The starting design is an 87-residue minibinder that lays its second and third helices against a helical face of a bacterial hemerythrin-like domain-containing protein.

Target: MDTISRFLRADHHACDAAFGATEAAAAAGRWEIAAARFTGFRDDLERHLGREERILFPRFEARTGQCTGPTQVMRAEHEQMRTLVSLLERMVQARRREAFLNHADTLFTLIQQHNLKEEQVLHPTADQVLEDERITLLASMQQFPEHGSAAVAAGGQ

Starting design: SDDDDDERVERDYRRVLPLALEVRRLLRAGTLTGEQLLEFYLAILAINPEFARLFRPFYYAFDPGASQAATEEALAAFMRAMRGRVR

A model of the two together, with the target as the first chain:
Amino acid sequence: MDTISRFLRADHHACDAAFGATEAAAAAGRWEIAAARFTGFRDDLERHLGREERILFPRFEARTGQCTGPTQVMRAEHEQMRTLVSLLERMVQARRREAFLNHADTLFTLIQQHNLKEEQVLHPTADQVLEDERITLLASMQQFPEHGSAAVAAGGQ
Amino acid sequence: SDDDDDERVERDYRRVLPLALEVRRLLRAGTLTGEQLLEFYLAILAINPEFARLFRPFYYAFDPGASQAATEEALAAFMRAMRGRVR
Repeated sequence: MDTISRFLRADHHACDAAFGATEAAAAAGRWEIAAARFTGFRDDLERHLGREERILFPRFEARTGQCTGPTQVMRAEHEQMRTLVSLLERMVQARRREAFLNHADTLFTLIQQHNLKEEQVLHPTADQVLEDERITLLASMQQFPEHGSAAVAAGGQ
Repeated sequence: SDDDDDERVERDYRRVLPLALEVRRLLRAGTLTGEQLLEFYLAILAINPEFARLFRPFYYAFDPGASQAATEEALAAFMRAMRGRVR
């Protein structure tokens, strides 16, 4: 039986693979491939962040009564990721290999530090405190639209 | 220059190799944790960013569900890739 933790760890792994493929293309100077792969990574990351921000975190906050605890920290780190993603996007478009790779090192580090905190503490806690909502939450996250679809573009409207 | 770069890469290799061997020891003992893995990555990054990027396939292969043999091969591949940069 799948859990919130296992689902989101798989999500983390998929995002990691997409980012690695982008970096490999940029390091090789294959800029058309790098740009296409970066778009895929950005969309995968935004879908993952959306799953947490729009589905998981609100239910966790409502269940625990904590809106200024661990989910506030996670939301802040998500915004740091978005800032770095925007910078990397410009570096890919400008074909700036060394700048891209240096900022990619920073984003990789931020993501891995962030993912460890989620995987070691937040997601296992969610497994316990949201067990009665597990099936509903997994279904909602599985159905969460890819970034850029009409359903997502209106802020969930 | 090229000669200065070659000497720097060899020095960096000699600094990273003990870290890679310690990762291998912990991996074979079954005691390598995710926190330790990240700390090793950051130590490699501080020495040589290109070696840290070569380490990433092993980083991604280290997963509780992955086979021990596949994970050890990914680490061996990292070590071979580093040695290939020394020239």

The structures and binding effects described here all come from prediction, and none has been measured. On binder helix 2, E35, L38, Y41 and L45 rest against target Q120, Q112, Q113, F108 and D105. On helix 3, R53 and R56 form salt bridges with target acids, while Y59 and Y60 pack around target F108. Each round makes one mutation in the template, the best design so far.

What does R56→L do? Binder R56 forms salt bridges with target E23 and D105 and packs against F108.

Prediction: The variant ranks far lower, with no reliable bound pose. Leucine is short and uncharged, so it probably leaves both acids without the partner they share.

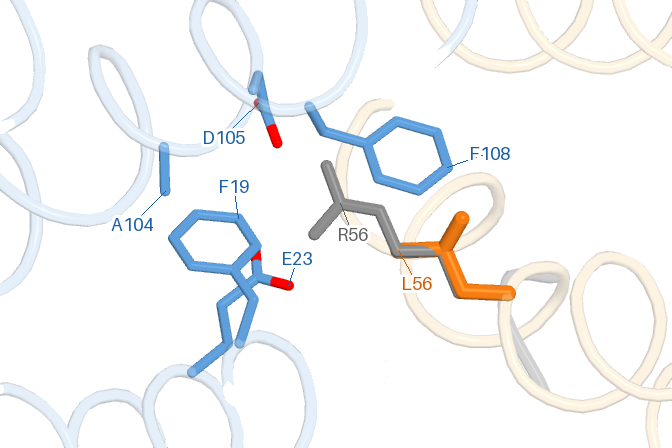
R56→L laid onto the earlier pose near target E23, D105 and F108, with the old side chain gray, the new one orange and target residues blue. These views use one predicted model apiece and draw its polar contacts as dashes; the description keeps to bonds found in a majority of the models.

How does L42→F fare? On binder helix 2, L42 only grazes target T109 and Q113.

Prediction: It is a poorer predicted binder and cannot be placed with confidence. A rigid ring may be too bulky beside these polar residues.

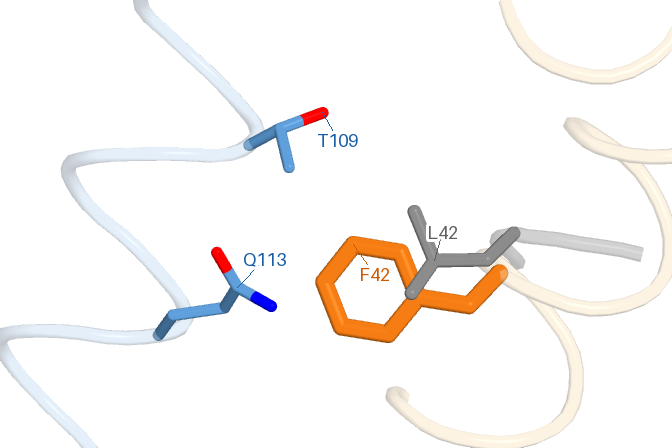
L42→F beside target T109 and Q113.

What about Y59→W? The binder's tyrosine lies against target F108 and Q112.

Prediction: The mutation is computed to be unfavorable, and the pose becomes uncertain. The larger indole may not fit where the tyrosine sits.

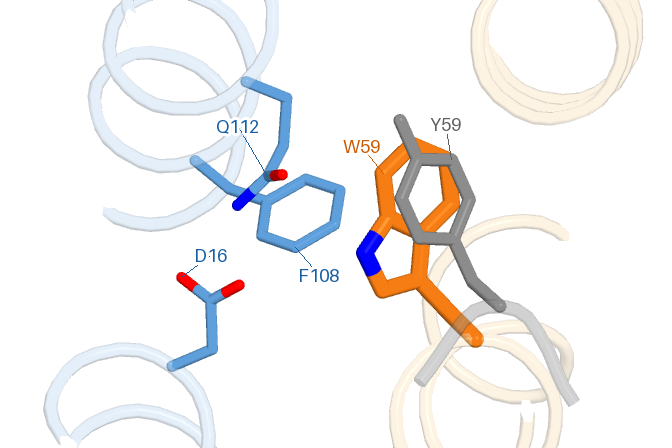
Y59→W with target D16, F108 and Q112.

What happens with Y60→F, which removes the hydroxyl from a binder ring packed against target D16 and F108?

Prediction: This design ranks lower, without a dependable pose. The loss of the hydroxyl hints that a polar tip matters near the acidic D16, although the tyrosine shows no hydrogen bond to the target.

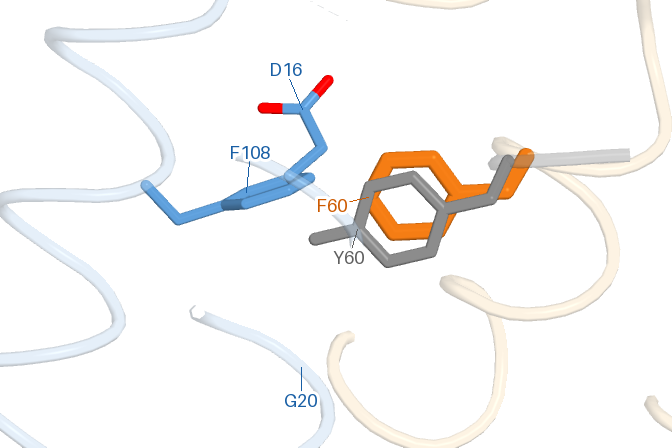
Y60→F with target D16, G20 and F108.

And Y60→H, at the same spot against target D16 and F108?

Prediction: Histidine is predicted to be harmful, again leaving the placement in doubt. Polarity alone seems insufficient, perhaps because the smaller ring lacks reach.

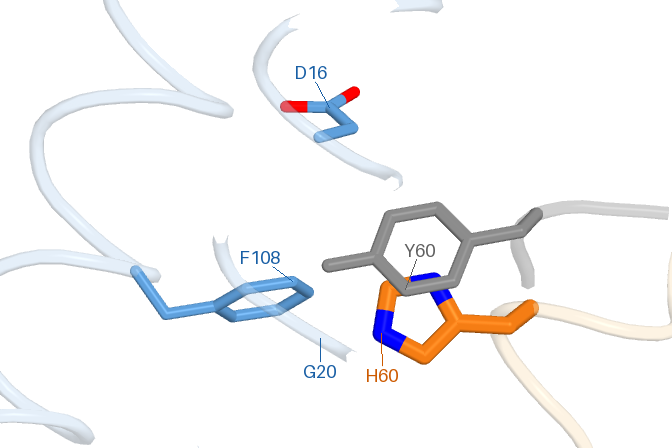
Y60→H with target D16, G20 and F108.

What comes of L45→H? This leucine on binder helix 2 packs against target D105.

Prediction: The variant ranks higher and becomes the template. H45 keeps the packing and adds a hydrogen bond to D105. A carboxylate is probably better served by a hydrogen-bond donor than by a purely hydrocarbon neighbor.

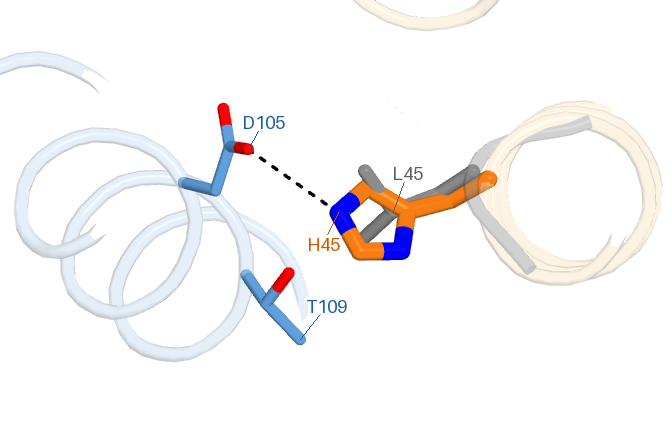
L45→H beside target D105 and T109.

How does L42→F behave with H45 in place? Binder L42 still makes only glancing contact with target T109 and Q113.

Prediction: It is a far poorer predicted binder, with no trustworthy pose. Phenylalanine fares badly in both backgrounds, which suggests that the ring itself is a poor match here.

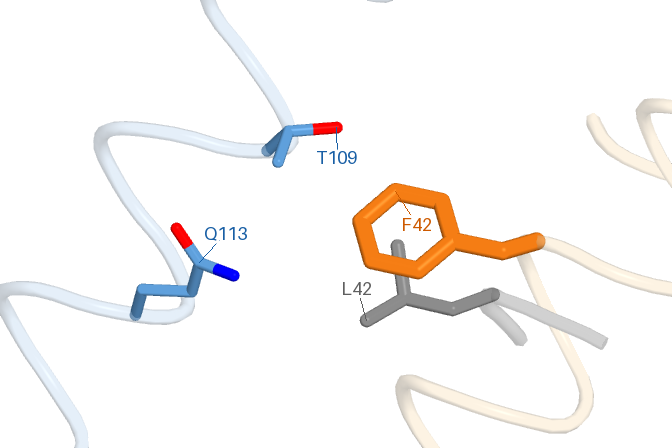
L42→F in the H45 design, beside target T109 and Q113.

What does R56→N do? The binder's arginine pairs with target E23 and D105 and lies against E23 and F108.

Prediction: The mutation is computed to be strongly unfavorable, and no convincing pose emerges. Asparagine can hydrogen-bond, but it likely lacks the length and charge to link the acids.

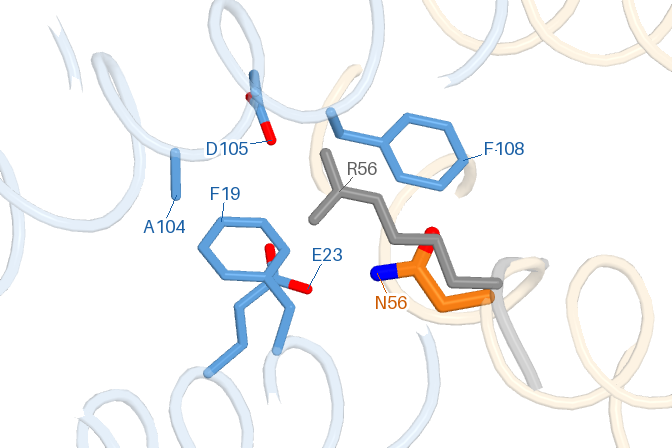
R56→N laid onto the earlier pose near target E23, D105 and F108.

What about R53→F? On binder helix 3, R53 packs against target L101 and forms a salt bridge with D105.

Prediction: The design ranks lower. F53 packs against target E23, A27 and L101, and binder Y60 gains a hydrogen bond to E23. These additions apparently do not repay the lost salt bridge.

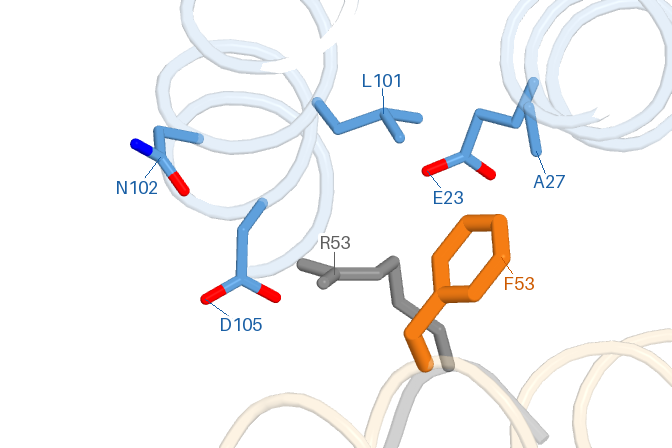
R53→F with target E23, A27, L101 and D105.

How does R53→I fare in place of that same arginine, with its contacts to target L101 and D105?

Prediction: It ranks far lower and has no well-defined pose. Isoleucine also gives up the charge, and its short, branched side chain may miss the packing that phenylalanine finds.

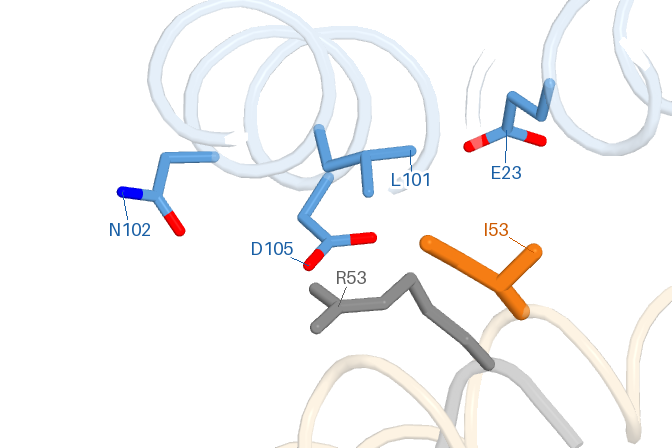
R53→I with target L101, N102 and D105.

What happens with P49→F? This proline on binder helix 3 just brushes target D105.

Prediction: The mutation is predicted to be very harmful, leaving the complex uncertain. A large ring could crowd the polar contacts around D105, or the helix may depend on the proline's shape. So light a contact does not settle which.

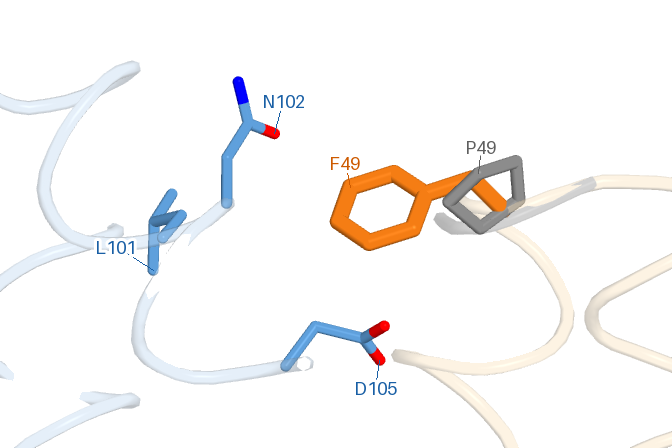
P49→F near target L101, N102 and D105.

And Y59→S, which removes the binder ring resting on target F108 and Q112?

Prediction: The swap is predicted to be harmless, ranking about level, and the template keeps Y59. S59 hardly reaches F108, while binder R53 gains a hydrogen bond to target N102 and R56 packs against D105. Either the ring contributes little or these shifts compensate. The position seems to tolerate shrinking more readily than enlargement.

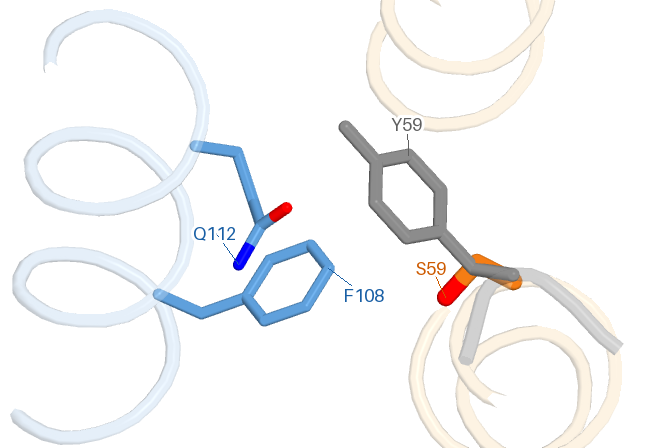
Y59→S beside target F108 and Q112.

What comes of R56→Y? The binder's arginine still spans target E23 and D105 next to F108.

Prediction: This is a much poorer predicted binder, with no credible pose. Tyrosine offers size and a hydroxyl, yet fares as badly as leucine and asparagine. The missing positive charge is the likely common cause.

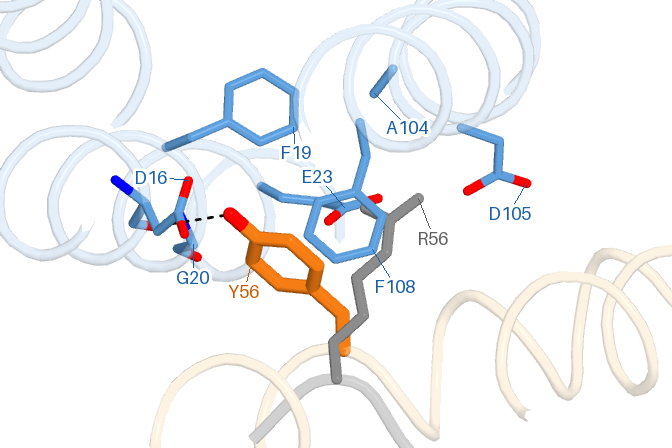
R56→Y among target F19, E23, D105 and F108.

What does Y60→R do? In this template, binder Y60 lies against target D16, G20 and F108.

Prediction: The mutation is computed to be favorable and is carried forward. R60 retains that packing, hydrogen-bonds to the D16 backbone and forms a salt bridge with E23. Its long stem and charged tip seem well matched to an aromatic patch bordered by acids. Elsewhere, binder R53 gains a hydrogen bond to target N102 and R56 packs against D105, while L38 loses its packing on Q112 and H45 its contacts with D105.

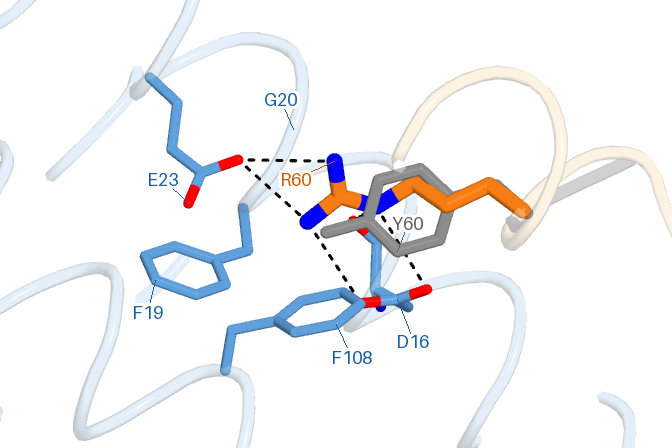
Y60→R with target D16, G20, E23 and F108.

How does L42→K fare? Binder L42 remains at the fringe of target T109 and Q113.

Prediction: It ranks higher, and K42 joins the template. The lysine packs against T109, and binder H45 recovers its hydrogen bond and packing with D105. A flexible, polar-tipped side chain may suit this spot better than leucine or phenylalanine, though the benefit could come partly through H45.

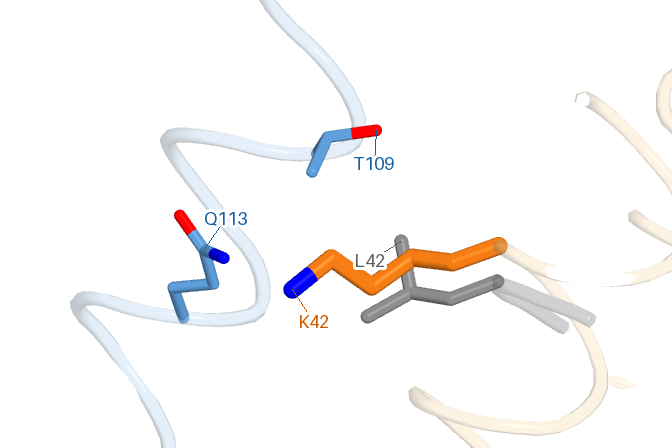
L42→K beside target T109 and Q113.

What about R60→M? Binder R60 hydrogen-bonds to the backbone of target D16, pairs with E23 and packs against F108.

Prediction: Methionine makes a poorer predicted binder, so R60 stays. M60 packs against D16 and F108 but makes neither polar contact, and binder R56 loses its packing on D105. This suggests that arginine's charged tip contributes beyond what its stem provides.

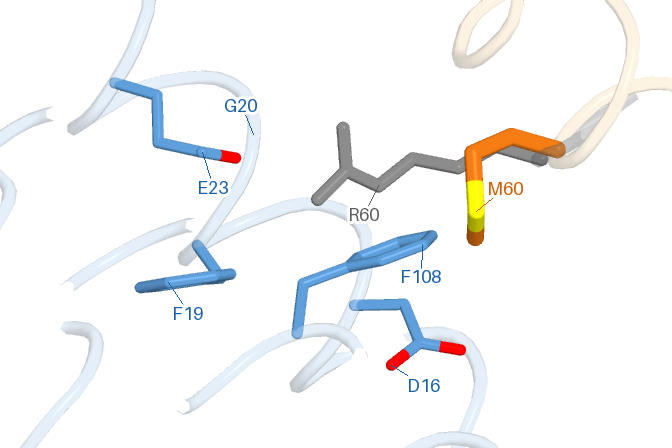
R60→M with target D16, E23 and F108.

What happens with R56→K? Binder R56 forms salt bridges with target E23 and D105 and packs against D105 and F108.

Prediction: Lysine is predicted to be helpful and enters the template. K56 preserves both salt bridges and the F108 packing, supporting the idea that this position needs a long, positive side chain. The contacts do not explain its edge over arginine, since the D105 packing is gone and binder E35 loses a hydrogen bond to target Q120.

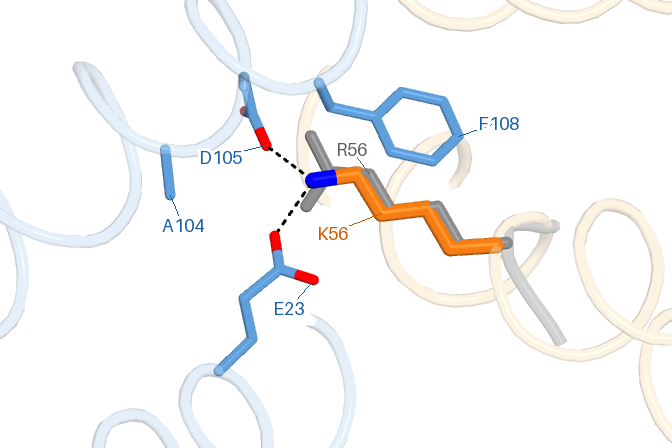
R56→K with target E23, D105 and F108.

And E35→V? On binder helix 2, E35 rests against target Q120.

Prediction: The mutation is computed to be roughly neutral, and the template keeps E35. V35 only skims target L116 and Q120, so this peripheral contact probably matters little.

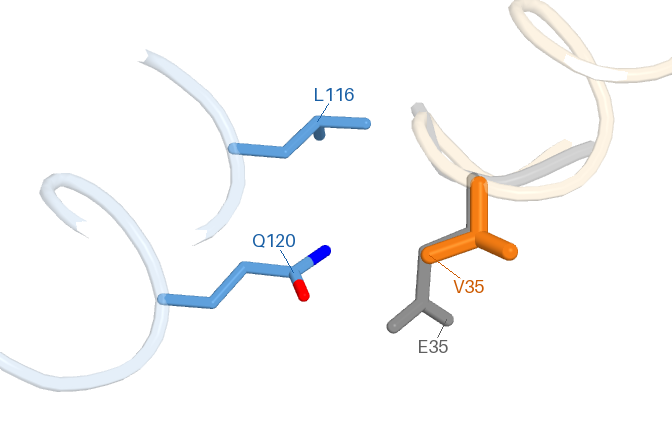
E35→V near target L116 and Q120.

The best design overall carries L42→K, L45→H, R56→K and Y60→R. It is a far better predicted binder than the start, and its interface is modelled with confidence.

Final design: SDDDDDERVERDYRRVLPLALEVRRLLRAGTLTGEQLLEFYKAIHAINPEFARLFKPFYRAFDPGASQAATEEALAAFMRAMRGRVR

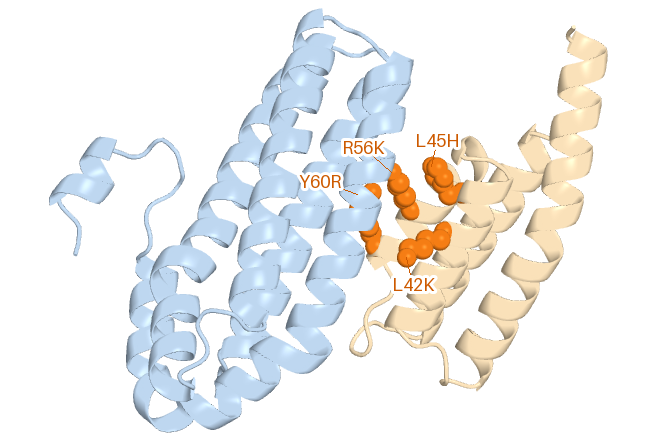
The final complex, with the target pale blue, the binder pale orange and side chains that differ from the start shown as orange spheres.

What does this target want from a binder? The predictions favor long, positively charged side chains on helix 3, facing the acids around target F108. At binder position 56, lysine, or less favorably arginine, links E23 and D105. Arginine at 53 pairs with D105, hydrogen-bonds to N102 and packs against L101. Arginine at 60 covers F108 and, in the final model, forms salt bridges with both D16 and E23.

On helix 2, the predictions favor histidine at 45 as a hydrogen-bond partner for target D105. They also favor lysine at 42, although it is not among the final model's main contacts. Binder L38 and Y41 supply packing, and D63 pairs with target R9, but these positions are untested. Positions 35 and 59 accept the smaller valine and serine with little predicted change. The changes to avoid are removing the positive charge at 53, 56 or 60, and introducing phenylalanine at 42 or 49 or tryptophan at 59.